Researcher: Which surface of the target does the binder cover? The target is a PH domain-containing protein from Euplotes crassus, possibly just one domain of it, and the binder is a 65-residue minibinder.

Target: MEQTGHTVDLAEIDPSELSAEEIEKEGWLYKESRFWKVWRKRWCVLTKKNITFGGKTMPTSHSWLFTFDSESWQTDGKPPTEKICMGLCRTVKSIEDEVNKENAFKIDIDGTPFRFQAESYADKEQWIGGLGRAMIKKTVMLDNQMDNLPDFL

Starting binder: MSVEELRRRLTEVIARMNEAIEHPGIVDLEEDGDEFLRLRAEAERNPEISEAERATIEDVYRRAQ

The predicted pose of the binder on its target:
Amino acid sequence: MEQTGHTVDLAEIDPSELSAEEIEKEGWLYKESRFWKVWRKRWCVLTKKNITFGGKTMPTSHSWLFTFDSESWQTDGKPPTEKICMGLCRTVKSIEDEVNKENAFKIDIDGTPFRFQAESYADKEQWIGGLGRAMIKKTVMLDNQMDNLPDFL
Amino acid sequence: MSVEELRRRLTEVIARMNEAIEHPGIVDLEEDGDEFLRLRAEAERNPEISEAERATIEDVYRRAQ
């Protein structure tokens, strides 16, 4: 038995290979840049879990958050401005007082904060809900003690 | 500064910025961001910088914001 390319490669994710069924939520958010700490509008794309990329042998179990400078991201050939694995996300929280901006929230990815601002309270809550669900590992069911969890998953 | 030195410095800073974009855990990005802005301003004033080079600089600027 040899070690050929039968394993899933989770290291590189190319959003151009996403299908519409693999997208959980997308839309404009203001995002604080990492280089200059300025707030810019980015088209953000949150994927579902268990997506397949180009017919790989096993699906990935993680959601991803991509940001782009345009809503035409799939056709314009430009790479994303951020590629964020939600499996590494530790927190999703409101930060309105921290940044003095309504509808602001952040995610913490392996110690690196990414800060966003939604255009409305309702949109902020939808993003926080989606990102919060994306943080939950698919293997939650392996715990076998789910008495206090309804058909939430 | 000379156009050759400007090109060299731009090439080096752009390479570091692109690496940071691909690796979210890289920190301390402000010095490279500030250097890039200074070099971009120099490039705007230098007629020897080609249109293709200007497009590259602006693409990096847009992606890094």
């Amino acid at each position: 038995m040899e070690q050929t390319g039968h394993t899933v490669d989770l290291a590189e994710i190319d959003p151009s290979e996403l299908s519409a069924e693999e997208i959980e939520k997308e839309g404009w958010l203001y995002k604080e840049s990492r280089f200059w700490k300025v707030w810019r509008k980015r088209w953000c794309v949150l994927t579902k879990k268990n997506i397949t990329f180009g017919g790989k042998t096993m699906p990935t179990s993680h959601s991803w958050l991509f940001t782009f400078d345009s809503e035409s991201w799939q056709t314009d050939g430009k790479p994303p401005t951020e590629k964020i694995c939600m499996g590494l996300c530790r927190t999703v929280k409101s930060i309105e007082d921290e940044v003095n901006k309504e509808n602001a929230f952040k995610i913490d990815i392996d110690g690196t904060p990414f800060r966003f601002q939604a255009e409305s309270y309702a949109d902020k809550e939808q993003w926080i809900g989606g990102l919060g669900r994306a943080m939950i590992k698919k293997t939650v069911m392996l715990d076998n003690q789910m008495d206090n969890l309804p058909d939430f998953l | 500064m000379s156009v050759e030195e400007l090109r060299r410095r731009l090439t080096e800073v752009i390479a570091r910025m692109n690496e940071a974009i691909e690796h979210p855990g890289i920190v301390d990005l402000e010095e490279d961001g500030d250097e890039f802005l200074r070099l971009r301003a120099e490039a705007e004033r230098n007629p020897e910088i080609s249109e293709a080079e200007r497009a590259t600089i602006e693409d990096v600027y847009r992606r890094a914001q």

Modeller: It covers a target loop bearing Arg34, Phe35 and Trp36, and reaches toward Arg40, Asp69, Pro79 and Thr112. The binder's first helix lies against Phe35, while its second and third meet Trp36. Every structure and binding outcome here is computed, and none is measured.

Researcher: Compare the starting design with a mutant carrying Gly33→Met and Ala64→Pro. Which is predicted to bind more tightly?

Modeller: The starting design, which remains the running best. Binder Gly33, in the second helix, hydrogen-bonds through its backbone to target Trp36, and Ala64, in the third, rests against target Phe35 and Trp36. The mutant cannot be placed reliably. Proline may disrupt the helix, though either substitution could be responsible.

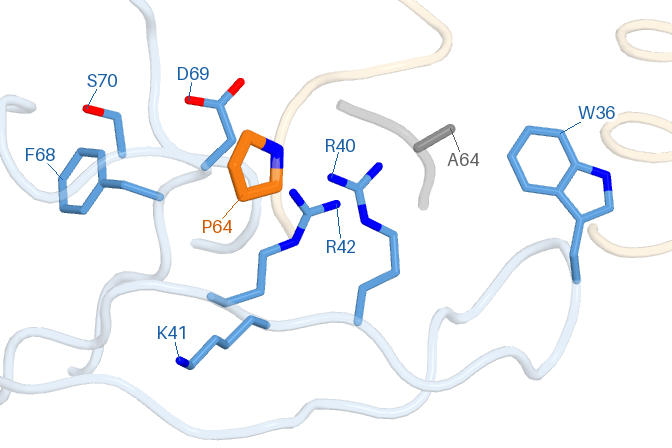
Ala64→Pro laid onto the earlier pose near target Trp36, Arg40 and Arg42, with the old side chain gray, the new one orange and target residues blue. In every panel, a dashed line is a polar contact in that particular model; a bond that most other predictions lack is treated as absent in the text.

Researcher: How would binding shift with Phe36→Tyr, Leu37→Asp and Ala64→Ser?

Modeller: It would likely weaken. Binder Phe36 and Leu37, in the second helix, join Ala64 around target Trp36, and the mutant has no dependable pose. All three replacements are more polar, which may suit an aromatic ring poorly.

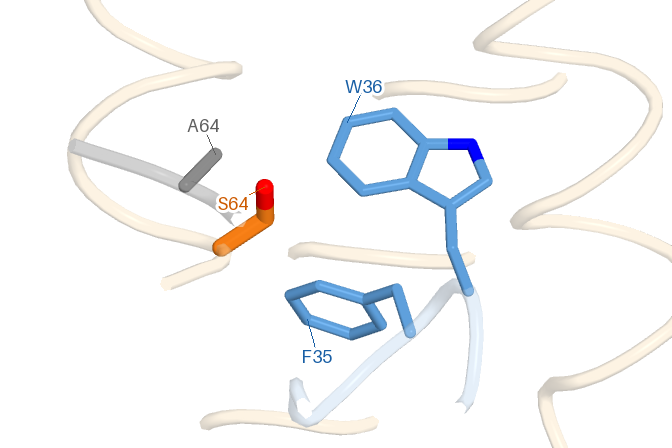
Ala64→Ser beside target Phe35 and Trp36.

Researcher: True or false: Pro24→Gly would boost predicted affinity.

Modeller: False; it goes down. Binder Pro24, in the loop after the first helix, makes backbone hydrogen bonds to target Arg34 and Thr112. With glycine the docking becomes uncertain, perhaps because this version of the loop needs proline's stiffness.

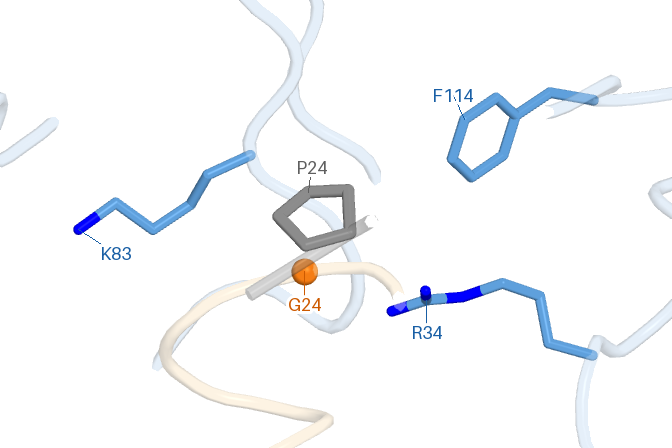
Pro24→Gly laid onto the earlier pose near target Arg34, Lys83 and Phe114.

Researcher: Which should bind more tightly, the running best or a mutant with Ile21→Met, Glu22→Asp and Pro24→Gly?

Modeller: The mutant, in the prediction, so it becomes the running best. At the end of the binder's first helix, Met21 keeps isoleucine's contact with target Phe35 and adds a backbone-to-backbone hydrogen bond with target Lys83. Asp22, like the glutamate, only grazes Lys83, and Gly24 gives up proline's hydrogen bonds. Since glycine alone fares worse, its effect seems to depend on its neighbours.

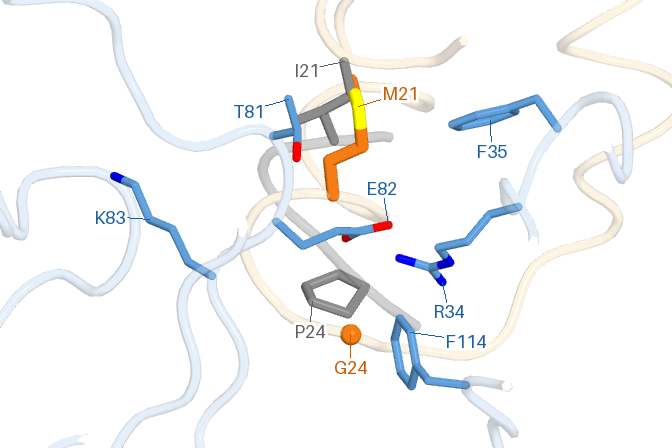
Ile21→Met and Pro24→Gly near target Arg34, Phe35 and Lys83.

Researcher: What would Glu30→Phe with Ala64→Gly do to binding?

Modeller: It would probably weaken, and no trustworthy pose emerges. Binder Glu30, in the loop, has no lasting target contact to lose. Glycine removes the methyl group that meets target Phe35 and Trp36 and may loosen the helix, but the two effects cannot be separated.

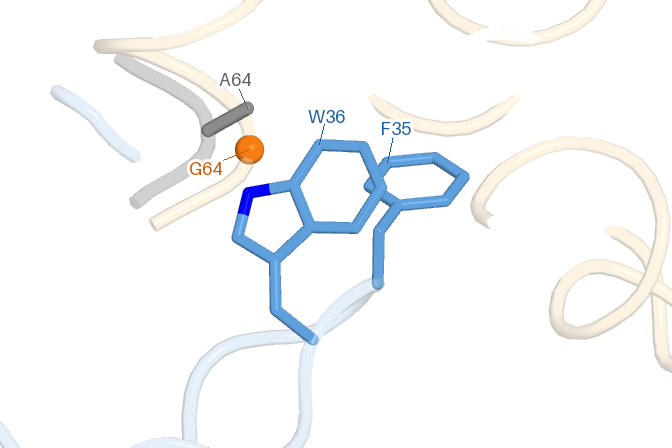
Ala64→Gly beside target Phe35 and Trp36.

Researcher: True or false: Ala20→Pro with Gln65→Tyr would raise affinity.

Modeller: False; predicted affinity falls sharply. Binder Ala20, in the first helix, hydrogen-bonds through its backbone to target Arg34. The terminal Gln65 lies against target Trp36 and Arg40 and bonds to Arg42. The mutant has no convincing placement; proline could distort the helix, or tyrosine could crowd the tail.

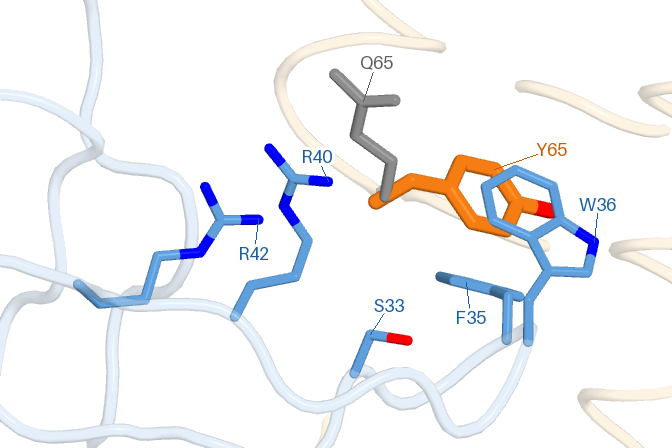
Gln65→Tyr laid onto the earlier pose near target Trp36, Arg40 and Arg42.

Researcher: Set a mutant with Val27→Lys and Glu44→Leu against the running best. Which binds more tightly?

Modeller: The mutant is predicted to, and both substitutions carry forward. Neither binder position, 27 in the loop or 44 in the second helix, touches the target steadily before or after, so the contacts do not explain the gain.

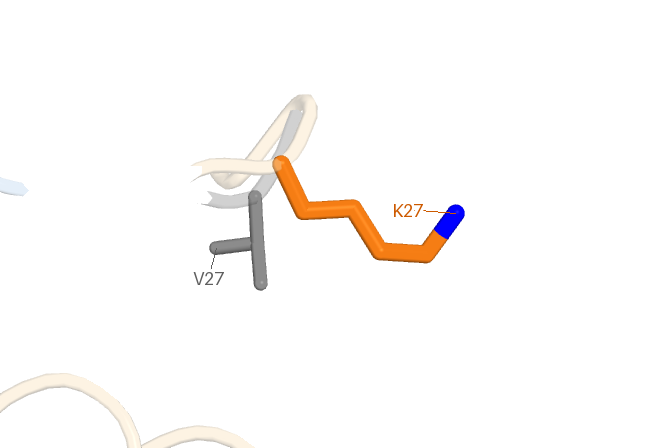
Val27→Lys, with no target residue close enough to draw.

Researcher: How would binding respond to Asp22→Gln, His23→Asp and Ala64→Met?

Modeller: It would likely weaken greatly. Binder Asp22 rests on target Lys83, His23 in the loop brushes target Arg34 and Lys83, and Ala64 sits against the aromatic pair. The mutant's position is unresolved. Methionine may be too large for alanine's space, though the other changes could matter as much.

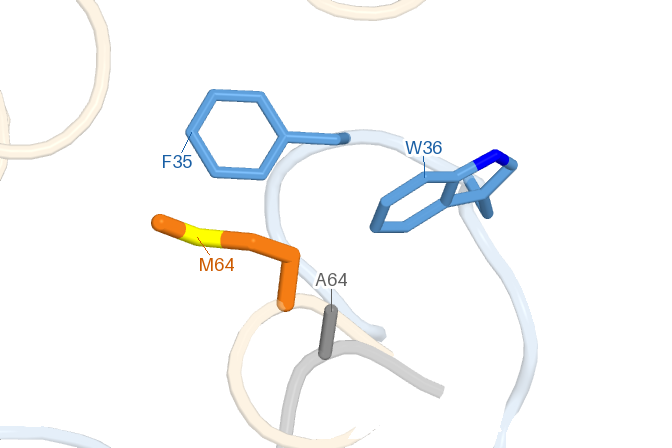
Ala64→Met beside target Phe35 and Trp36.

Researcher: True or false: Gly25→Leu would improve affinity.

Modeller: False; computed affinity drops. Binder Gly25 lightly touches target Arg34 and Thr112, whereas leucine lies against target Met1 instead. The loop may need glycine's flexibility or small size here.

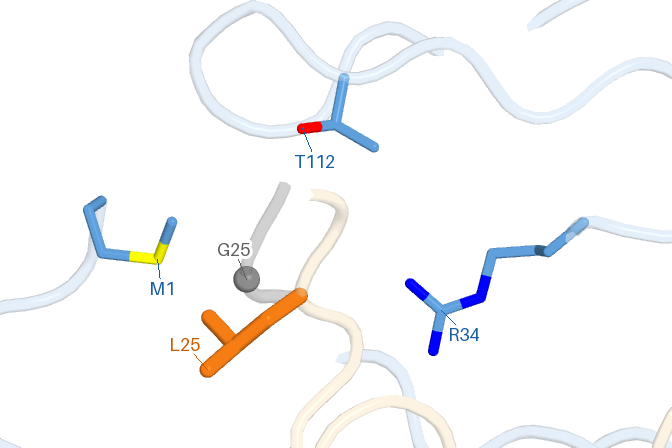
Gly25→Leu with target Met1, Arg34 and Thr112.

Researcher: Between the Asp28→Asn mutant and the running best, which is the tighter binder?

Modeller: The mutant, as modelled, and it takes over as the running best. Binder Asp28, in the loop, has no persistent contact. Asparagine hydrogen-bonds to target Arg34 and nestles against both Arg34 and Phe35, while binder Ala20 also settles onto Arg34. A neutral amide probably tolerates partial burial beside a ring better than a carboxylate does.

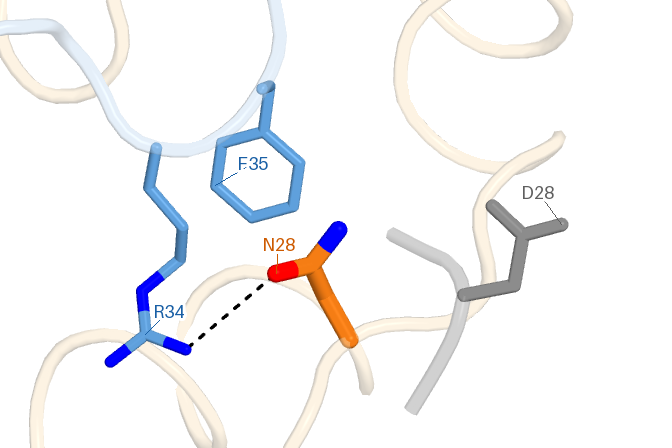
Asp28→Asn near target Arg34 and Phe35, with the old binder laid onto the new pose.

Researcher: Which way would binding move with Arg63→Lys and Ala64→Met?

Modeller: It would probably become much weaker. Binder Arg63, in the third helix, lies along target Pro79 and Thr81 and hydrogen-bonds to the backbone of Pro80. No reliable pose remains. Lysine keeps the charge but lacks arginine's broad bonding group, and methionine may again crowd target Phe35 and Trp36.

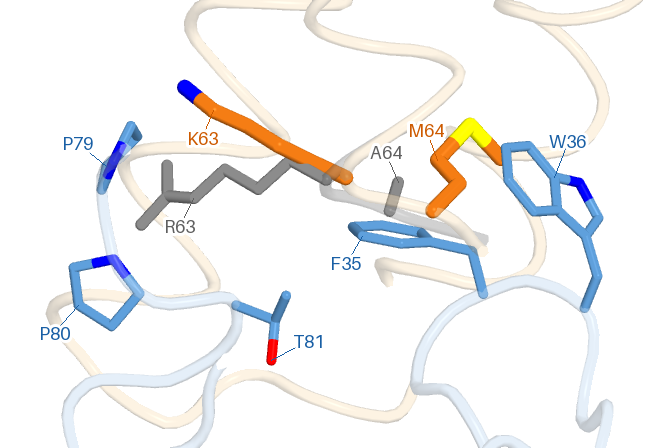
Arg63→Lys and Ala64→Met laid onto the earlier pose near target Phe35, Trp36, Pro79, Pro80 and Thr81.

Researcher: True or false: His23→Gln would strengthen binding.

Modeller: False; predicted affinity goes far down. Here binder His23 leans on target Leu10 and Ala11, while glutamine finds no steady partner. Binder Gly24 also loses its backbone bond with target Lys83, and binder Ala20 and Ile26 lose their packing and backbone bond, respectively, with target Arg34. The histidine appears to hold the whole loop in position.

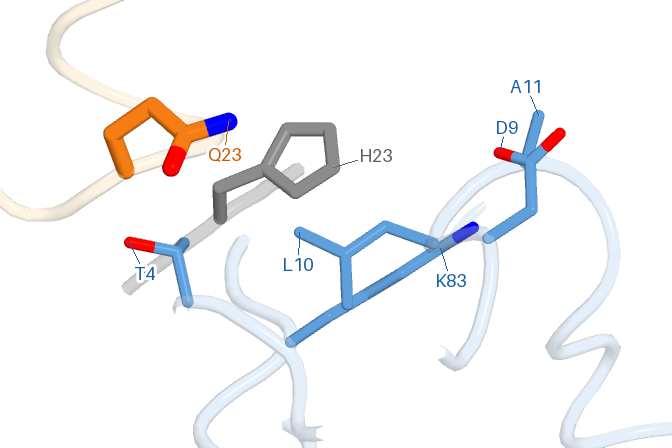
His23→Gln near target Leu10, Ala11 and Lys83.

Researcher: Now compare a mutant carrying Met21→Ile, Asp22→Glu and Arg45→Gln with the running best. Which is tighter?

Modeller: The running best, by a wide predicted margin. Binder Ile21 still meets target Phe35 but lacks the backbone bond to Lys83, and Glu22 loses aspartate's faint contacts. Position 45, in the second helix, stays off the interface. The pose shifts, gaining bonds to target Trp36 and Pro79 but losing the Gly24 bond to Lys83. This restores the starting residues beside Gly24, again suggesting that they work as a set, although Arg45→Gln is not excluded.

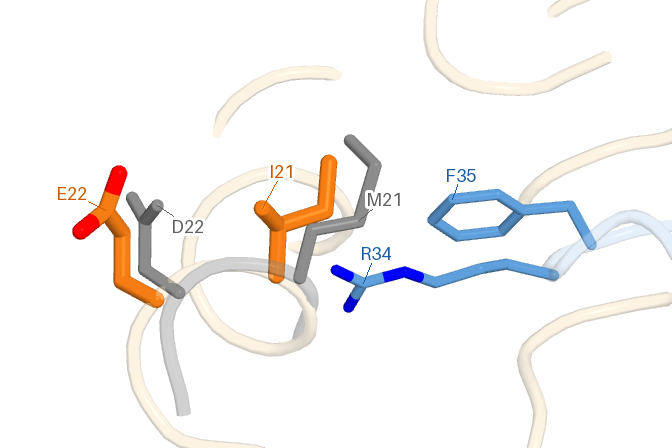
Met21→Ile and Asp22→Glu near target Arg34 and Phe35, with the old binder laid onto the new pose.

Researcher: How would binding shift if the binder took on Tyr61→Leu?

Modeller: It would probably strengthen, making this the running best. Both side chains, on the third helix, press against target Trp36. With leucine, binder Asp34 replaces Gly33 in hydrogen-bonding to Trp36, and binder Arg62 bonds to the backbone of target Pro79, though Gln65 loses its packing on target Trp36 and Arg40. The smaller hydrophobic side chain may let the helices seat better.

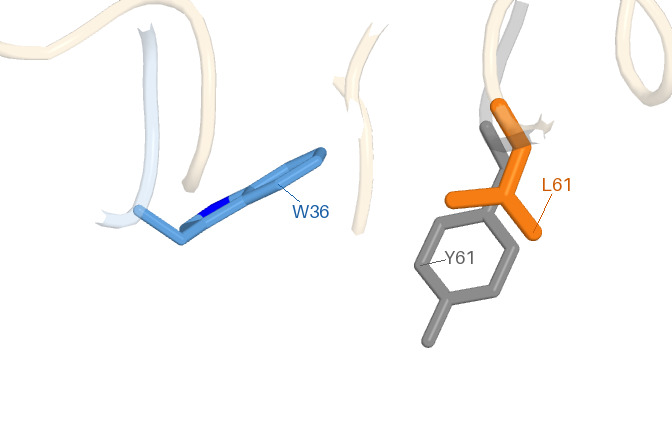
Tyr61→Leu beside target Trp36.

Researcher: True or false: His23→Gln, Ala52→Glu and Ala55→Gln together would boost affinity.

Modeller: False; it is expected to fall steeply. Binder positions 52 and 55, in the third helix, stay clear of the target. Gln23 reaches target Leu10, where histidine in this design only skims Arg34 and Lys83. Despite added packing elsewhere, the same Ala20, Gly24 and Ile26 contacts vanish as with His23→Gln alone, making it the likely cause.

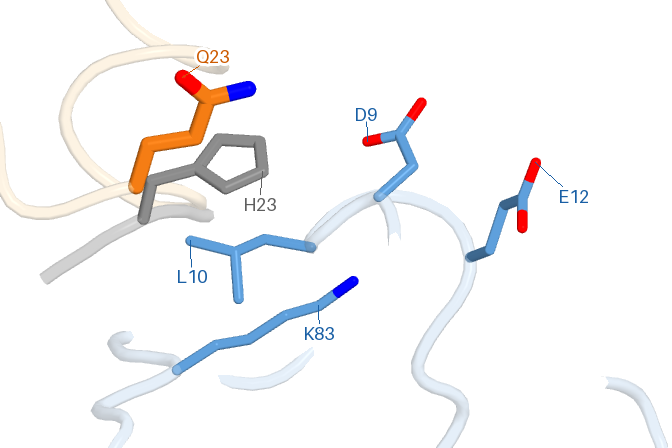
His23→Gln near target Asp9, Leu10, Glu12 and Lys83.

Researcher: And between Ala55→Gln alone and the running best, which binds more tightly?

Modeller: Neither; the predictions look about equivalent, so the running best stays. Neither side chain engages the target. Contacts around target Trp36 rearrange and binder Arg62 loses its salt bridge to target Asp69, with no clear net effect.

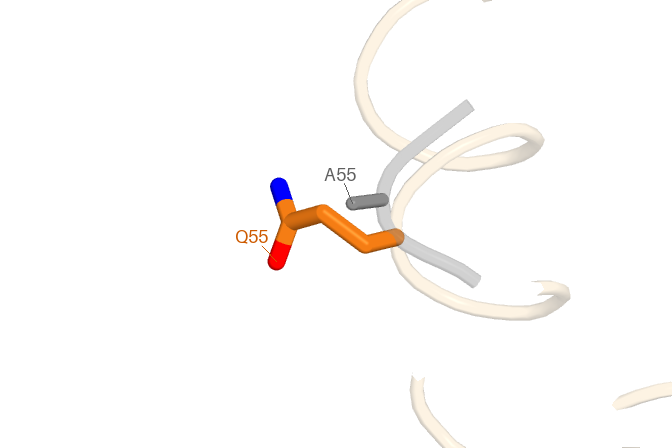
Ala55→Gln, with no target residue near enough to draw.

Researcher: What happens to binding with Asn28→Arg?

Modeller: It would likely weaken a great deal. Like asparagine, the binder's arginine lies against target Arg34 and Phe35, and it even bonds to the Arg34 backbone. But it brings positive charge close to target Arg34 and Lys37, and binder Ala20 loses its packing on Arg34. Repulsion plausibly contributes, and since aspartate also trails asparagine, a compact neutral group seems to fit best.

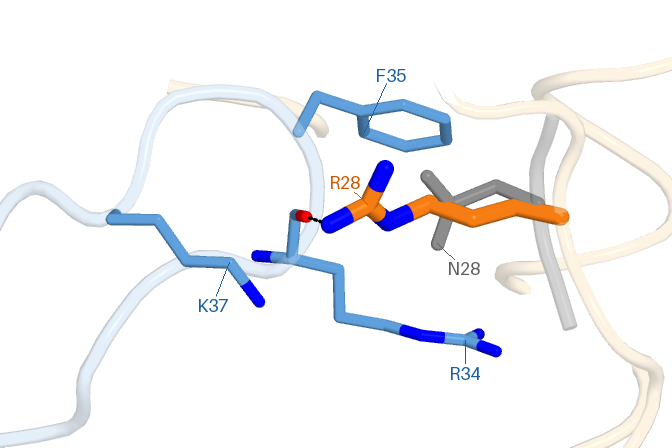
Asn28→Arg near target Arg34, Phe35 and Lys37.

Researcher: True or false: Arg62→Tyr would increase affinity.

Modeller: False; modelled affinity goes down. Binder Arg62, in the third helix, forms a salt bridge with target Asp69, rests on Lys78 and bonds to the Pro79 backbone. Tyrosine only lies against Asp69. The lost polar contacts probably matter together, since Ala55→Gln sheds the salt bridge without a clear penalty.

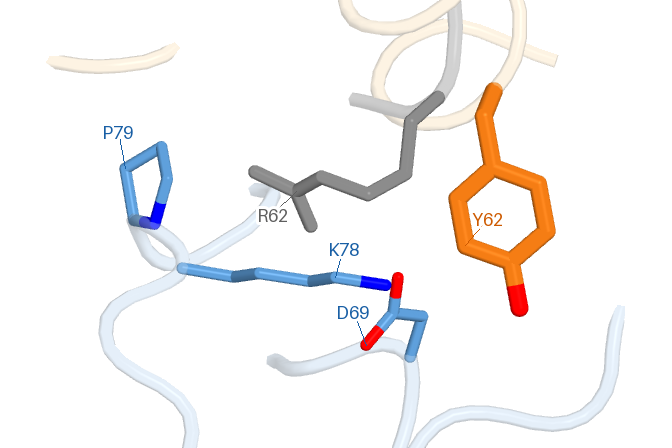
Arg62→Tyr near target Asp69, Lys78 and Pro79.

Researcher: Which design comes out best overall?

Modeller: The one carrying Ile21→Met, Glu22→Asp, Pro24→Gly, Val27→Lys, Asp28→Asn, Glu44→Leu and Tyr61→Leu. It is predicted to bind far better than the start, with a confidently modelled interface.

Final binder: MSVEELRRRLTEVIARMNEAMDHGGIKNLEEDGDEFLRLRAEALRNPEISEAERATIEDVLRRAQ

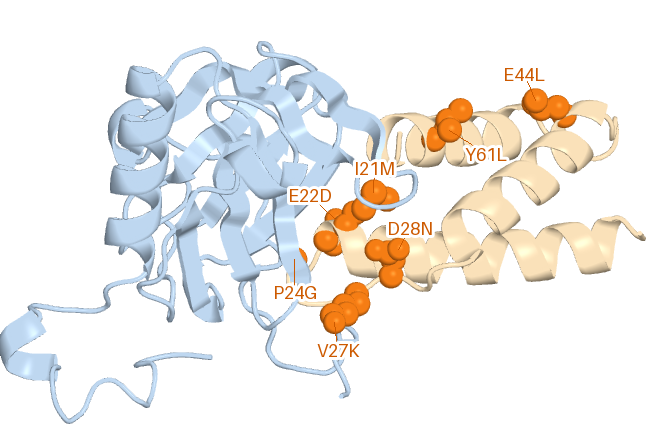
The whole final complex, with the target pale blue, the binder pale orange and side chains that differ from the start as orange spheres.

Researcher: So what does this target want from a binder?

Modeller: The predictions favor hydrophobic cover for target Phe35 and Trp36, supplied by binder Met17, Met21, Leu37, Leu61 and Ala64. Leucine does better than tyrosine at 61. Alanine looks safest at 64, although its replacements all come with other substitutions.

They also favor a binder loop that offers backbone hydrogen bonds to target Arg34, Lys83 and Thr112. That means Met21, Asp22 and Gly24 as a group, histidine at 23, glycine at 25 and neutral asparagine at 28. On the third helix, binder Arg62 and Arg63 supply long, positively charged side chains that reach target Asp69 and the backbone of Pro79 and Pro80.

The predictions argue against charge at binder position 28, especially positive charge, and against glutamine at 23, leucine at 25 or tyrosine at 62. More tentatively, they discourage proline in the contacting helices and more polar replacements around target Trp36.